# Reading a nanobody interface on an HNH endonuclease, one round at a time

The target is an HNH endonuclease, a member of a family of DNA-cutting enzymes; the chain used here may be only one domain of it.

Target sequence: MTDTTPPRCAVHTCNRPRHDNRPICNRCMRRAGETLVKRWFATKRTILHHPDVDEYRIRLTGIENRMILNATAYQQIKDTGQRPMWNPRQQVWENPRERAQPIIAAVIRNHAFGRDPNNDADVIDRLIADLYPTDA

The binder is a nanobody, a single antibody domain that grips mainly through three loops, CDR1, CDR2 and CDR3.

Starting binder sequence: EVQLVESGGGLVQPGGSLRLSCAASDYSSSIYAMGWYRQAPGKGREFVAAIYRDGGTNYADSVKGRFTISRDNSKNTVYLQMNSLRAEDTAVYYCAAGVTLPNFVRYWGQGTQVTVSS

The predicted pose of the binder on its target:
Amino acid sequence: MTDTTPPRCAVHTCNRPRHDNRPICNRCMRRAGETLVKRWFATKRTILHHPDVDEYRIRLTGIENRMILNATAYQQIKDTGQRPMWNPRQQVWENPRERAQPIIAAVIRNHAFGRDPNNDADVIDRLIADLYPTDA
Amino acid sequence: EVQLVESGGGLVQPGGSLRLSCAASDYSSSIYAMGWYRQAPGKGREFVAAIYRDGGTNYADSVKGRFTISRDNSKNTVYLQMNSLRAEDTAVYYCAAGVTLPNFVRYWGQGTQVTVSS
Repeated sequence: MTDTTPPRCAVHTCNRPRHDNRPICNRCMRRAGETLVKRWFATKRTILHHPDVDEYRIRLTGIENRMILNATAYQQIKDTGQRPMWNPRQQVWENPRERAQPIIAAVIRNHAFGRDPNNDADVIDRLIADLYPTDA
Repeated sequence: EVQLVESGGGLVQPGGSLRLSCAASDYSSSIYAMGWYRQAPGKGREFVAAIYRDGGTNYADSVKGRFTISRDNSKNTVYLQMNSLRAEDTAVYYCAAGVTLPNFVRYWGQGTQVTVSS
């Protein structure tokens, strides 16, 4: 058993410790988008079997960056009470863009070091698709 | 993994100066910007100043002309020189480092307290 202090979740509004091998705590993992988290696990497994292939580590870094941003935005959406509503009769999220987009945009701006982020619409669309998927 | 360690905070009188430092444990090629955010009690975290990989700088309007950000690449360290300090500058100051794809602050320091009081 190690006596080192556990590292903290990369979501800055979260004070939870994380596992050494993960960028965010277990709670934030559940908030980062189910499909994306599955891809994270698959990529970790691929690296284990192919440790000399740098492309997989680059892919993992990109997935982790998306997970951190998604979980950060999820926390802000939850804190404001502006969460999209699930419609169980139609099996869709109701108006997820209208409900969440202003909050997501504010998070992106507050992470941009005082510049307008490049192509906010694409980042917003991807984030909404990760958190509030529309598929069957 | 990049870790950021702030230092230089403290108590200072109005009109005084402080210099904050932020040492990065590793200088990653994926980091496109470093800078400072601050959080006053009961408020959200707000942007203060940034220095980008190309050497450009940016400042919040509330600190322009009083604060200066700089970088020593040989030490992987950024500095925030804070002059003409006011009570409203009282906050915890966080070093921040940004990555691309997507662009966002991925790395935060633990914060250093700055208190401006008589």

Numbering runs sequentially along each chain, not by an antibody scheme.

In the starting model, the target's F113 lies against binder residues A33, Y37, F47, A50, Y52 and A96. The side chains of Y52 and N58 also hydrogen-bond to the backbone of F113. Further along CDR3, P102 and F104 rest on the target's N65 and L69, while R106 forms a salt bridge with E64. At the edges, the framework residue E1 pairs with R18, and R45 and W108 touch H12.

Structures and outcomes here are all computed: a structure prediction model scored each variant's interface, and nothing was measured. Each round changed the parent sequence, meaning the best design so far.

## Round 1: Y52W/G98Y

Y52, in CDR2, lay against F113 and R115 of the target and hydrogen-bonded to the F113 backbone. G98, in CDR3, made only slight contact with F113. The mutations gave both positions large aromatic side chains.

With the parent sequence as the baseline, Y52W/G98Y was predicted to lower affinity for the target sharply. The model did not settle on a placement, so there are no new contacts to describe. The added bulk may have been hard to fit around F113. The parent stayed as it was.

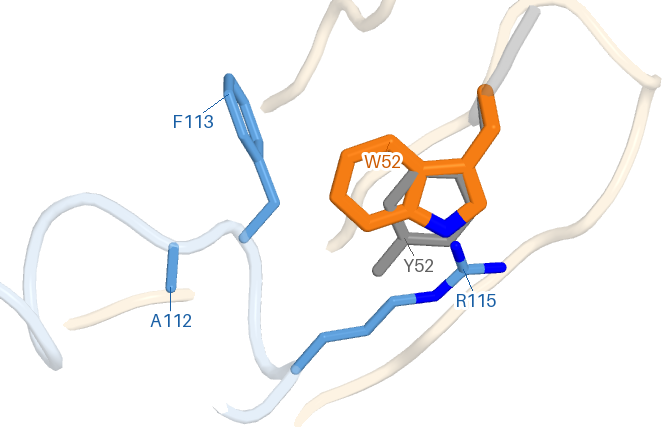
Y52W modelled on the parent's pose, with the old side chain in gray, the new one in orange and target residues A112, F113 and R115 in blue. Only one of the repeated predictions is pictured each time, with dashes for its possible hydrogen bonds; the description keeps to bonds found in a majority of the models.

## Round 2: A96Y/G98Q

Both mutations were in CDR3. A96 rested its small side chain on F113, and G98 grazed the same residue.

A96Y/G98Q, within the binding region of the binder, was predicted to strongly disfavor binding to the target. Again, no trustworthy arrangement emerged. Both replacements are much larger than the originals, so crowding is a plausible cause. The parent was kept.

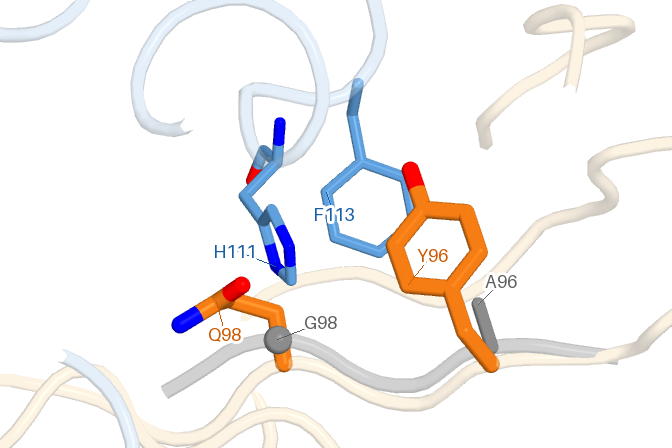
A96Y and G98Q modelled on the parent's pose, near target residues H111 and F113.

## Round 3: A96G/P102A

This round trimmed two CDR3 side chains: A96, against F113, and P102, against N65 and L69.

Carrying A96G/P102A, the binder was predicted to be impaired in binding relative to the parent sequence. G96 kept only a trace of contact with F113, and A102 only brushed T61 and N65. Y37 also lost its packing against F113. New hydrogen bonds from Y32 to R115 and from R45 to H12 did not make up the difference. Less nonpolar surface probably contributed, though the pair cannot be separated. The parent remained unchanged.

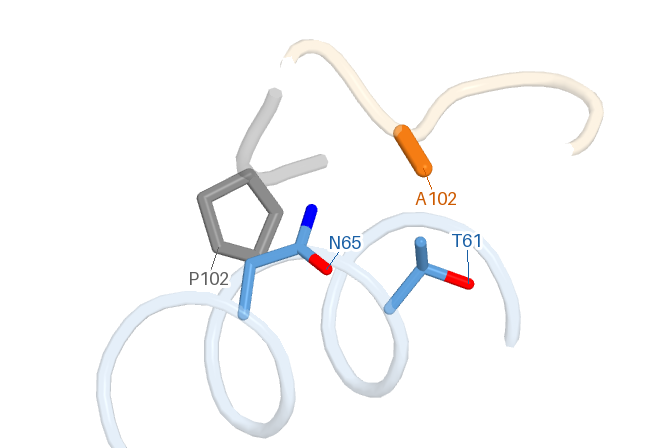
P102A, with the old binder laid onto the new pose, beside target residues T61 and N65.

## Round 4: Y52F/G98Y

Y52F removed only the hydroxyl from the tyrosine that touched F113 and R115. G98Y again put a large ring where glycine had grazed F113.

With Y52F/G98Y present, the binder's hold on the target was predicted to loosen greatly. The binding pose was left unresolved. Phenylalanine cannot make the side-chain hydrogen bond that Y52 made to the F113 backbone, which may have contributed, but G98Y could also be responsible. The parent carried on.

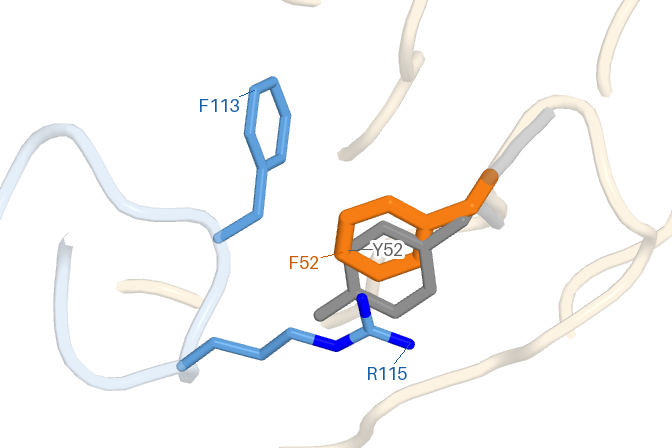
Y52F modelled on the parent's pose, near target residues F113 and R115.

## Round 5: G98L/R106L

R106, in CDR3, formed a salt bridge with E64, hydrogen-bonded to N65 and lay against I68. G98 had its usual slight contact with F113. Both became leucine.

Against the parent baseline, G98L/R106L was predicted to lower affinity for the target by a wide margin. The model offered no reliable interface. Leucine has neither the charge to pair with E64 nor a polar group for N65, a likely handicap. Neither mutation was kept.

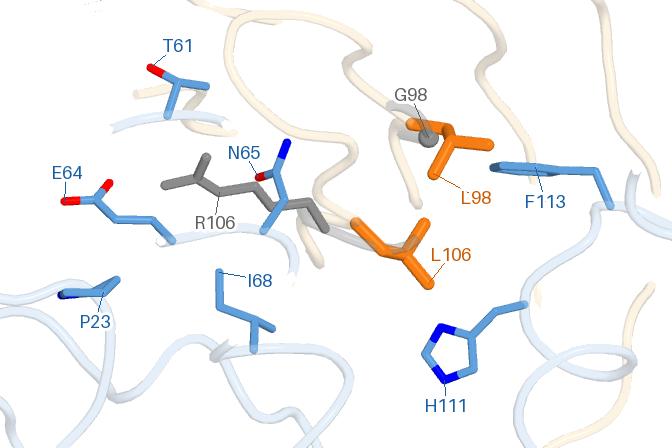
G98L and R106L modelled on the parent's pose, with target residues P23, T61, E64, N65, I68, H111 and F113.

## Round 6: Y52W/A96Y

Here two residues that touched F113 changed together: Y52, which also reached R115, and the small A96.

Within the binding region of the binder, Y52W/A96Y was predicted to disfavor binding to the target strongly. Where the new side chains would sit remained unclear. Extra bulk on both sides of the F113 contact is a reasonable suspect. The parent still stood.

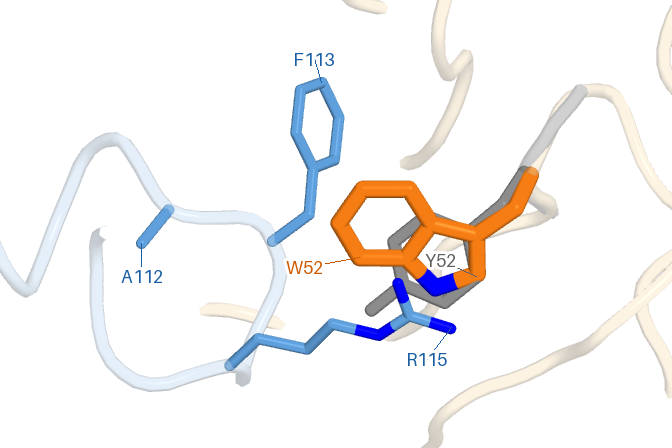
Y52W modelled on the parent's pose, near target residues A112, F113 and R115.

## Round 7: Y32H/N103E

Y32, in CDR1, made light contact with H111, A112 and F113. N103, in CDR3, had no lasting contact with the target.

Carrying Y32H/N103E, the binder was predicted to be improved in binding relative to the parent sequence. E103 formed a salt bridge with R115, added a hydrogen bond from its own backbone to R115, and lay against F113. T100 gained contact with T61 and N65. H32 had no steady contact, and Y37 lost its packing on F113. Opposite charges at E103 and R115 offer a sensible explanation, although the contribution of Y32H is unknown. Both mutations were carried forward into the new parent.

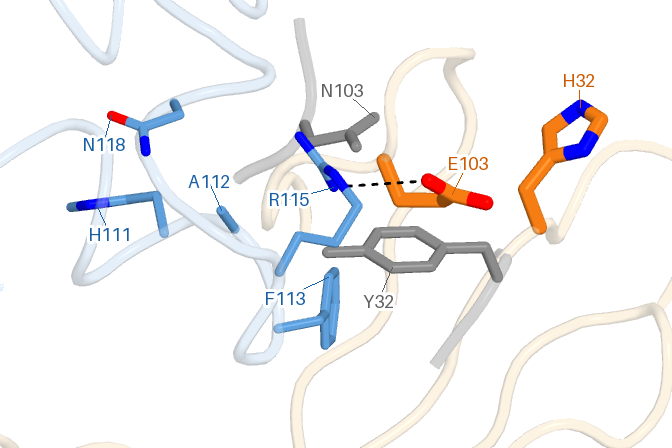
Y32H and N103E, with target residues H111, A112, F113, R115 and N118.

## Round 8: A33L/E103D

A33, in CDR1, rested on F113. E103 held R115 through its salt bridge and backbone hydrogen bond, and also touched F113. E103D kept the negative charge on a shorter side chain.

With A33L/E103D in place, the binder's hold on the target was predicted to loosen severely. No dependable pose came with it. Leucine may be too large for the space alanine filled beside F113, but the shorter acid was not tested alone. The parent kept A33 and E103.

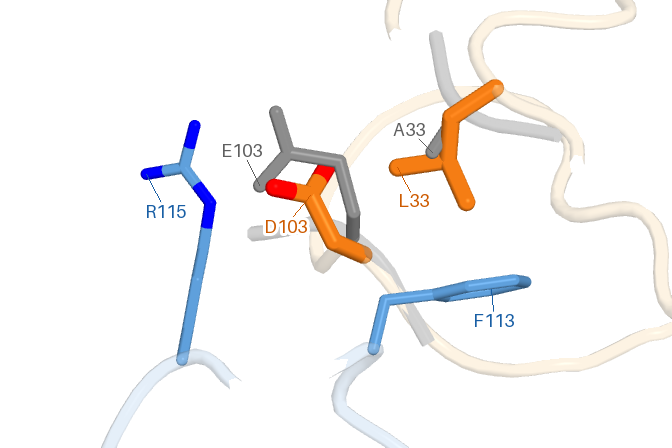
A33L and E103D, near target residues F113 and R115.

## Round 9: P102S/F104Y

In the current parent, P102 made faint contact with R115 and D120. F104 sat among L69, I108, H111, A112, D120 and V123.

With the parent sequence as the baseline, P102S/F104Y was predicted to lower affinity for the target. S102 hydrogen-bonded to N65, and Y104 to D120. R106 also gained contact with P23. However, Y104 no longer touched V123, T100 lost contact with N65, and E103 lost contact with F113. Those losses may have outweighed the new polar contacts, but they do not show which mutation was at fault. Neither was retained.

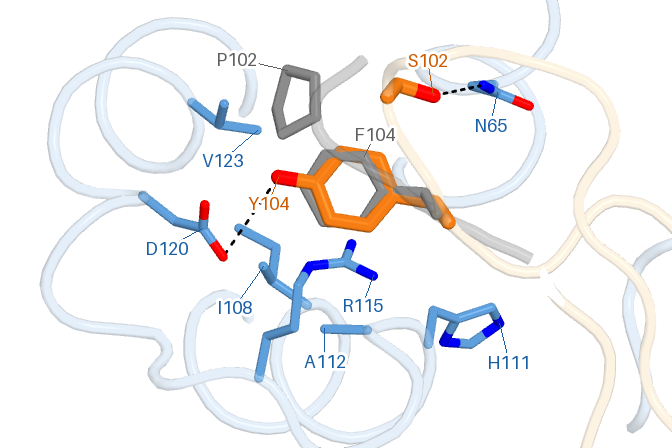
P102S and F104Y, with target residues N65, I108, H111, A112, R115, D120 and V123.

## Round 10: T100F/E103Y

T100 touched T61 and N65 and hydrogen-bonded to N65. E103 held R115 and rested on F113. Both CDR3 residues became aromatic.

T100F/E103Y, within the binding region of the binder, was predicted to disfavor binding to the target. F100 lay against I58 and T61, and Y103 kept only packing against R115. F104 lost D120 and V123. Y37 regained F113, and the W108 side chain hydrogen-bonded to the A10 backbone. Tyrosine, being uncharged, cannot replace glutamate's salt bridge, a probable part of the loss. The parent was unchanged.

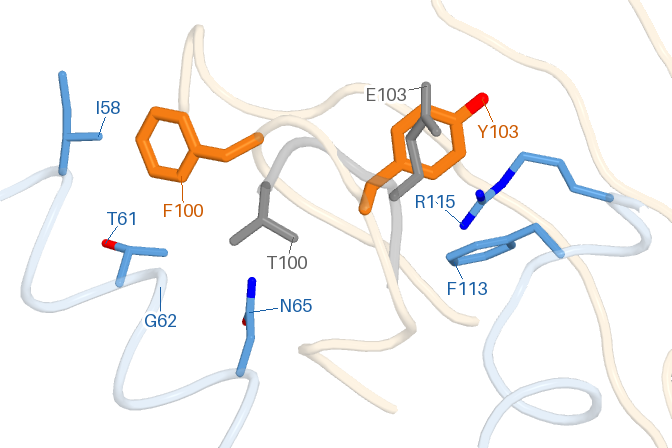
T100F and E103Y, with target residues I58, T61, G62, N65, F113 and R115.

## Round 11: A33V/G35T

Both residues are in CDR1. A33 packed against F113, while G35 just reached it.

Carrying A33V/G35T, the binder was predicted to be badly impaired in binding relative to the parent sequence. The model could not place the interface with confidence. Both mutations add branched side chains, which may crowd this area. The parent kept its alanine and glycine.

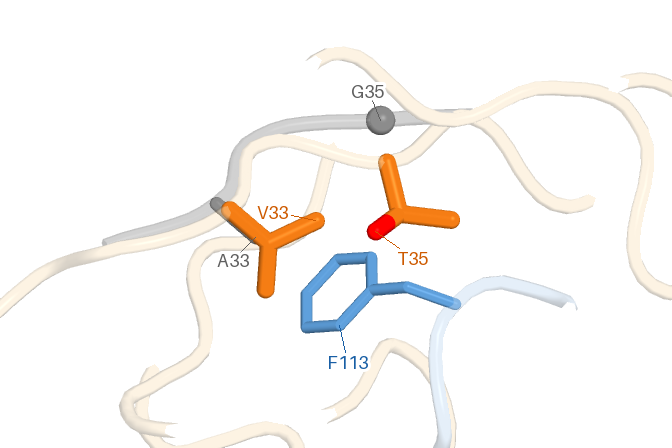
A33V and G35T modelled on the parent's pose, near target residue F113.

## Round 12: A33S/F104R

A33S was a small change to the residue resting on F113. F104R was a drastic one, replacing the ring among L69, I108, H111, A112, D120 and V123 with a charged chain.

With A33S/F104R present, the binder's hold on the target was predicted to loosen greatly. The resulting contacts could not be read. A positive charge seems poorly suited to a site with so much nonpolar surface, though A33S may have contributed. Both were dropped.

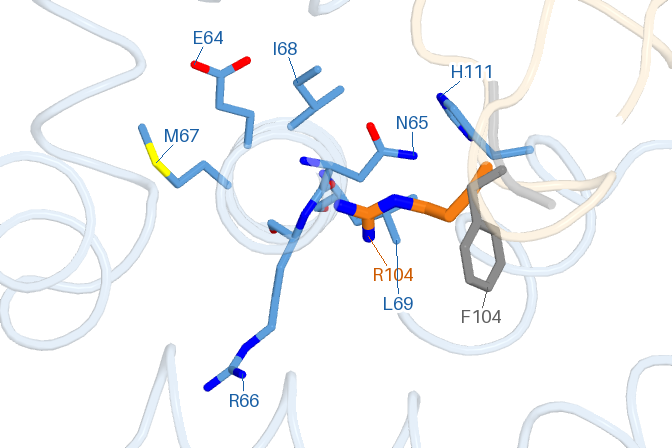
F104R modelled on the parent's pose, with target residues E64, N65, R66, M67, I68, L69 and H111.

## Round 13: F104Y/R106H

F104 occupied the same site as before. R106 formed a salt bridge with E64 and lay against I68. This round tried F104Y again, now with R106H.

With the parent sequence as the baseline, F104Y/R106H was predicted to raise affinity for the target. Y104 kept every contact of F104 and added a hydrogen bond to D120. H106 gave up the salt bridge but touched T61, E64, N65 and I68 and hydrogen-bonded to N65. The backbone of V105 also bonded to N65. Tyrosine's mix of ring and hydroxyl suits a site that is partly greasy and partly polar, but the gain belongs to the pair. Both mutations joined Y32H and N103E in the parent.

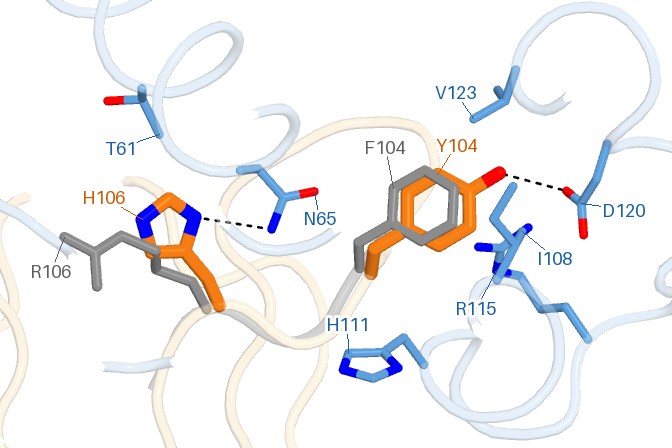
F104Y and R106H, with target residues T61, N65, I108, H111, R115, D120 and V123.

## Round 14: E103P/Y104M

E103 held R115 and touched F113. Its neighbor Y104 filled the site from L69 to V123 and hydrogen-bonded to D120.

E103P/Y104M, within the binding region of the binder, was predicted to strongly disfavor binding to the target. P103 still touched F113 and R115, but without the salt bridge or hydrogen bond. M104 kept L69, I108, H111 and A112 but lost D120 and V123. Y52 lost its packing on F113, and V105 its bond to N65. Y37 regained F113, and T100 bonded to N65. Losing the charge and the tyrosine hydroxyl together probably hurt. The parent stayed in place.

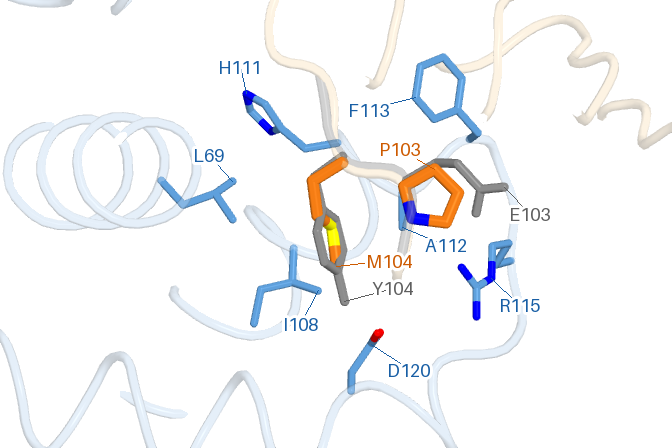
E103P and Y104M, with target residues L69, I108, H111, A112, F113, R115 and D120.

## Round 15: M34R/G35L

These neighboring CDR1 residues each made only marginal contact with F113. One became charged and the other bulky.

Carrying M34R/G35L, the binder was predicted to be severely impaired in binding relative to the parent sequence. No credible placement was found. The added charge and bulk may both be unwelcome here. Neither was kept.

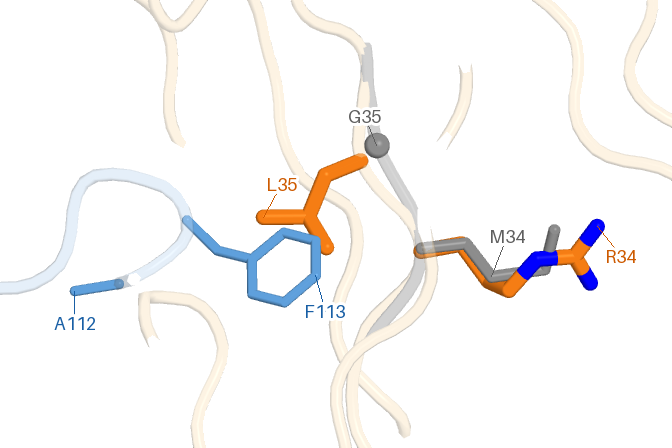
M34R and G35L modelled on the parent's pose, near target residues A112 and F113.

## Round 16: Y52D/V99M

Y52 still packed against F113 and R115 and bonded to the F113 backbone. V99, in CDR3, touched T61.

With Y52D/V99M present, the binder's hold on the target was predicted to loosen greatly. D52 made no lasting contact, while M99 still touched T61. Y37 regained F113, but T100 lost N65 and Y104 lost D120 altogether. Aspartate is short and has no ring to cover F113, a likely weakness. The parent was untouched.

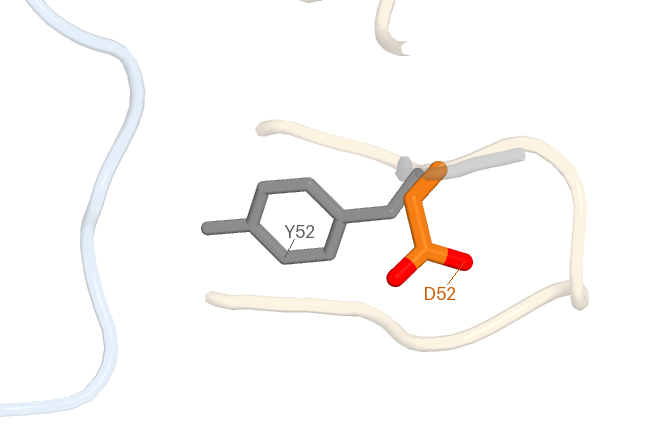
Y52D, with the old binder laid onto the new pose and no target residue close enough to be drawn.

## Round 17: E103L/Y104L

The last round returned to E103, the partner of R115, and Y104, the partner of D120. Both became leucine.

With the parent sequence as the baseline, E103L/Y104L was predicted to lower affinity for the target sharply. L103 touched only F113, and L104 only H111 and A112. Y52 lost its packing on F113, and V105 its bond to N65. Leucine cannot supply the charge or hydroxyl these sites had used, which fits the result. The parent therefore stood.

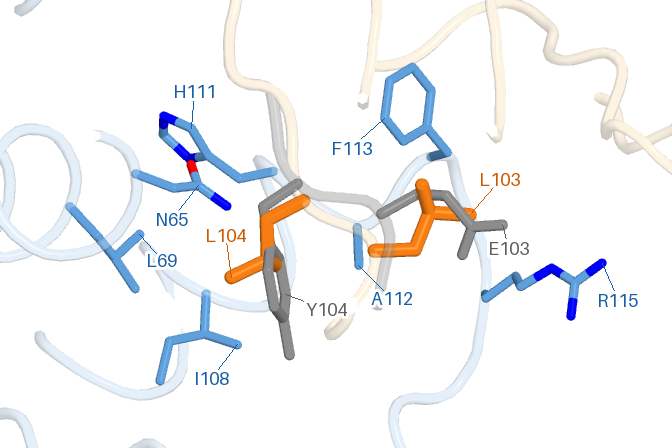
E103L and Y104L, with target residues N65, L69, I108, H111, A112, F113 and R115.

## The final design

The best design was the one from Round 13: the starting nanobody with Y32H, N103E, F104Y and R106H. It was predicted to bind far better than the start, with a confidently modelled interface.

Final binder sequence: EVQLVESGGGLVQPGGSLRLSCAASDYSSSIHAMGWYRQAPGKGREFVAAIYRDGGTNYADSVKGRFTISRDNSKNTVYLQMNSLRAEDTAVYYCAAGVTLPEYVHYWGQGTQVTVSS

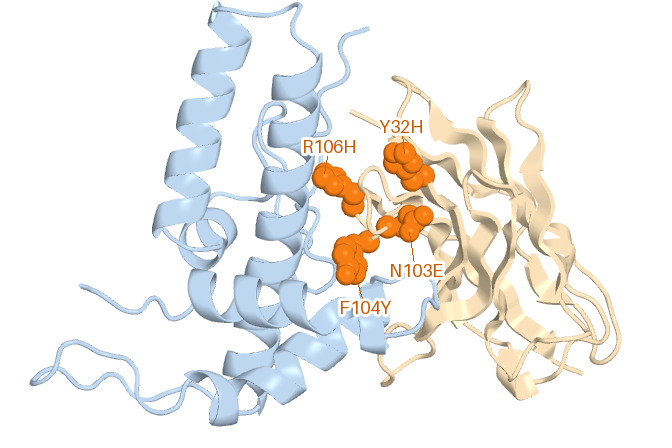
The whole final complex, with the target in pale blue, the binder in pale orange and the side chains that differ from the start as orange spheres.

## What this target wants from a binder

The predictions favor close, well-fitted cover over the target's F113. At position 52 that means tyrosine: tryptophan, phenylalanine and aspartate all came out far worse, though always with a partner mutation. Positions 33 and 96 appear to want alanine. Larger residues failed at both, even serine at 33, and glycine at 96 was also worse, again in pairs. Bulk at 35 and 98 and charge at 34 are best treated with caution, since none was tested alone.

CDR3 supplies the more specific contacts. Position 103 favors glutamate, which can pair with R115; tyrosine, proline and leucine gave up that salt bridge and fared worse. Aspartate also failed, but alongside A33L. Position 104 favors an aromatic residue, with tyrosine able to add a bond to D120. Its benefit depended on company: F104Y did well with R106H and poorly with P102S. Arginine, methionine and leucine there all accompanied large losses.

Position 106 favors a side chain that can engage E64 or N65, as arginine and histidine did, over leucine. Proline at 102 and threonine at 100 are sensible to keep, although their replacements were never isolated. The framework contacts from E1 to R18 and from R45 and W108 to H12 persisted into the final design, but were never tested by mutation.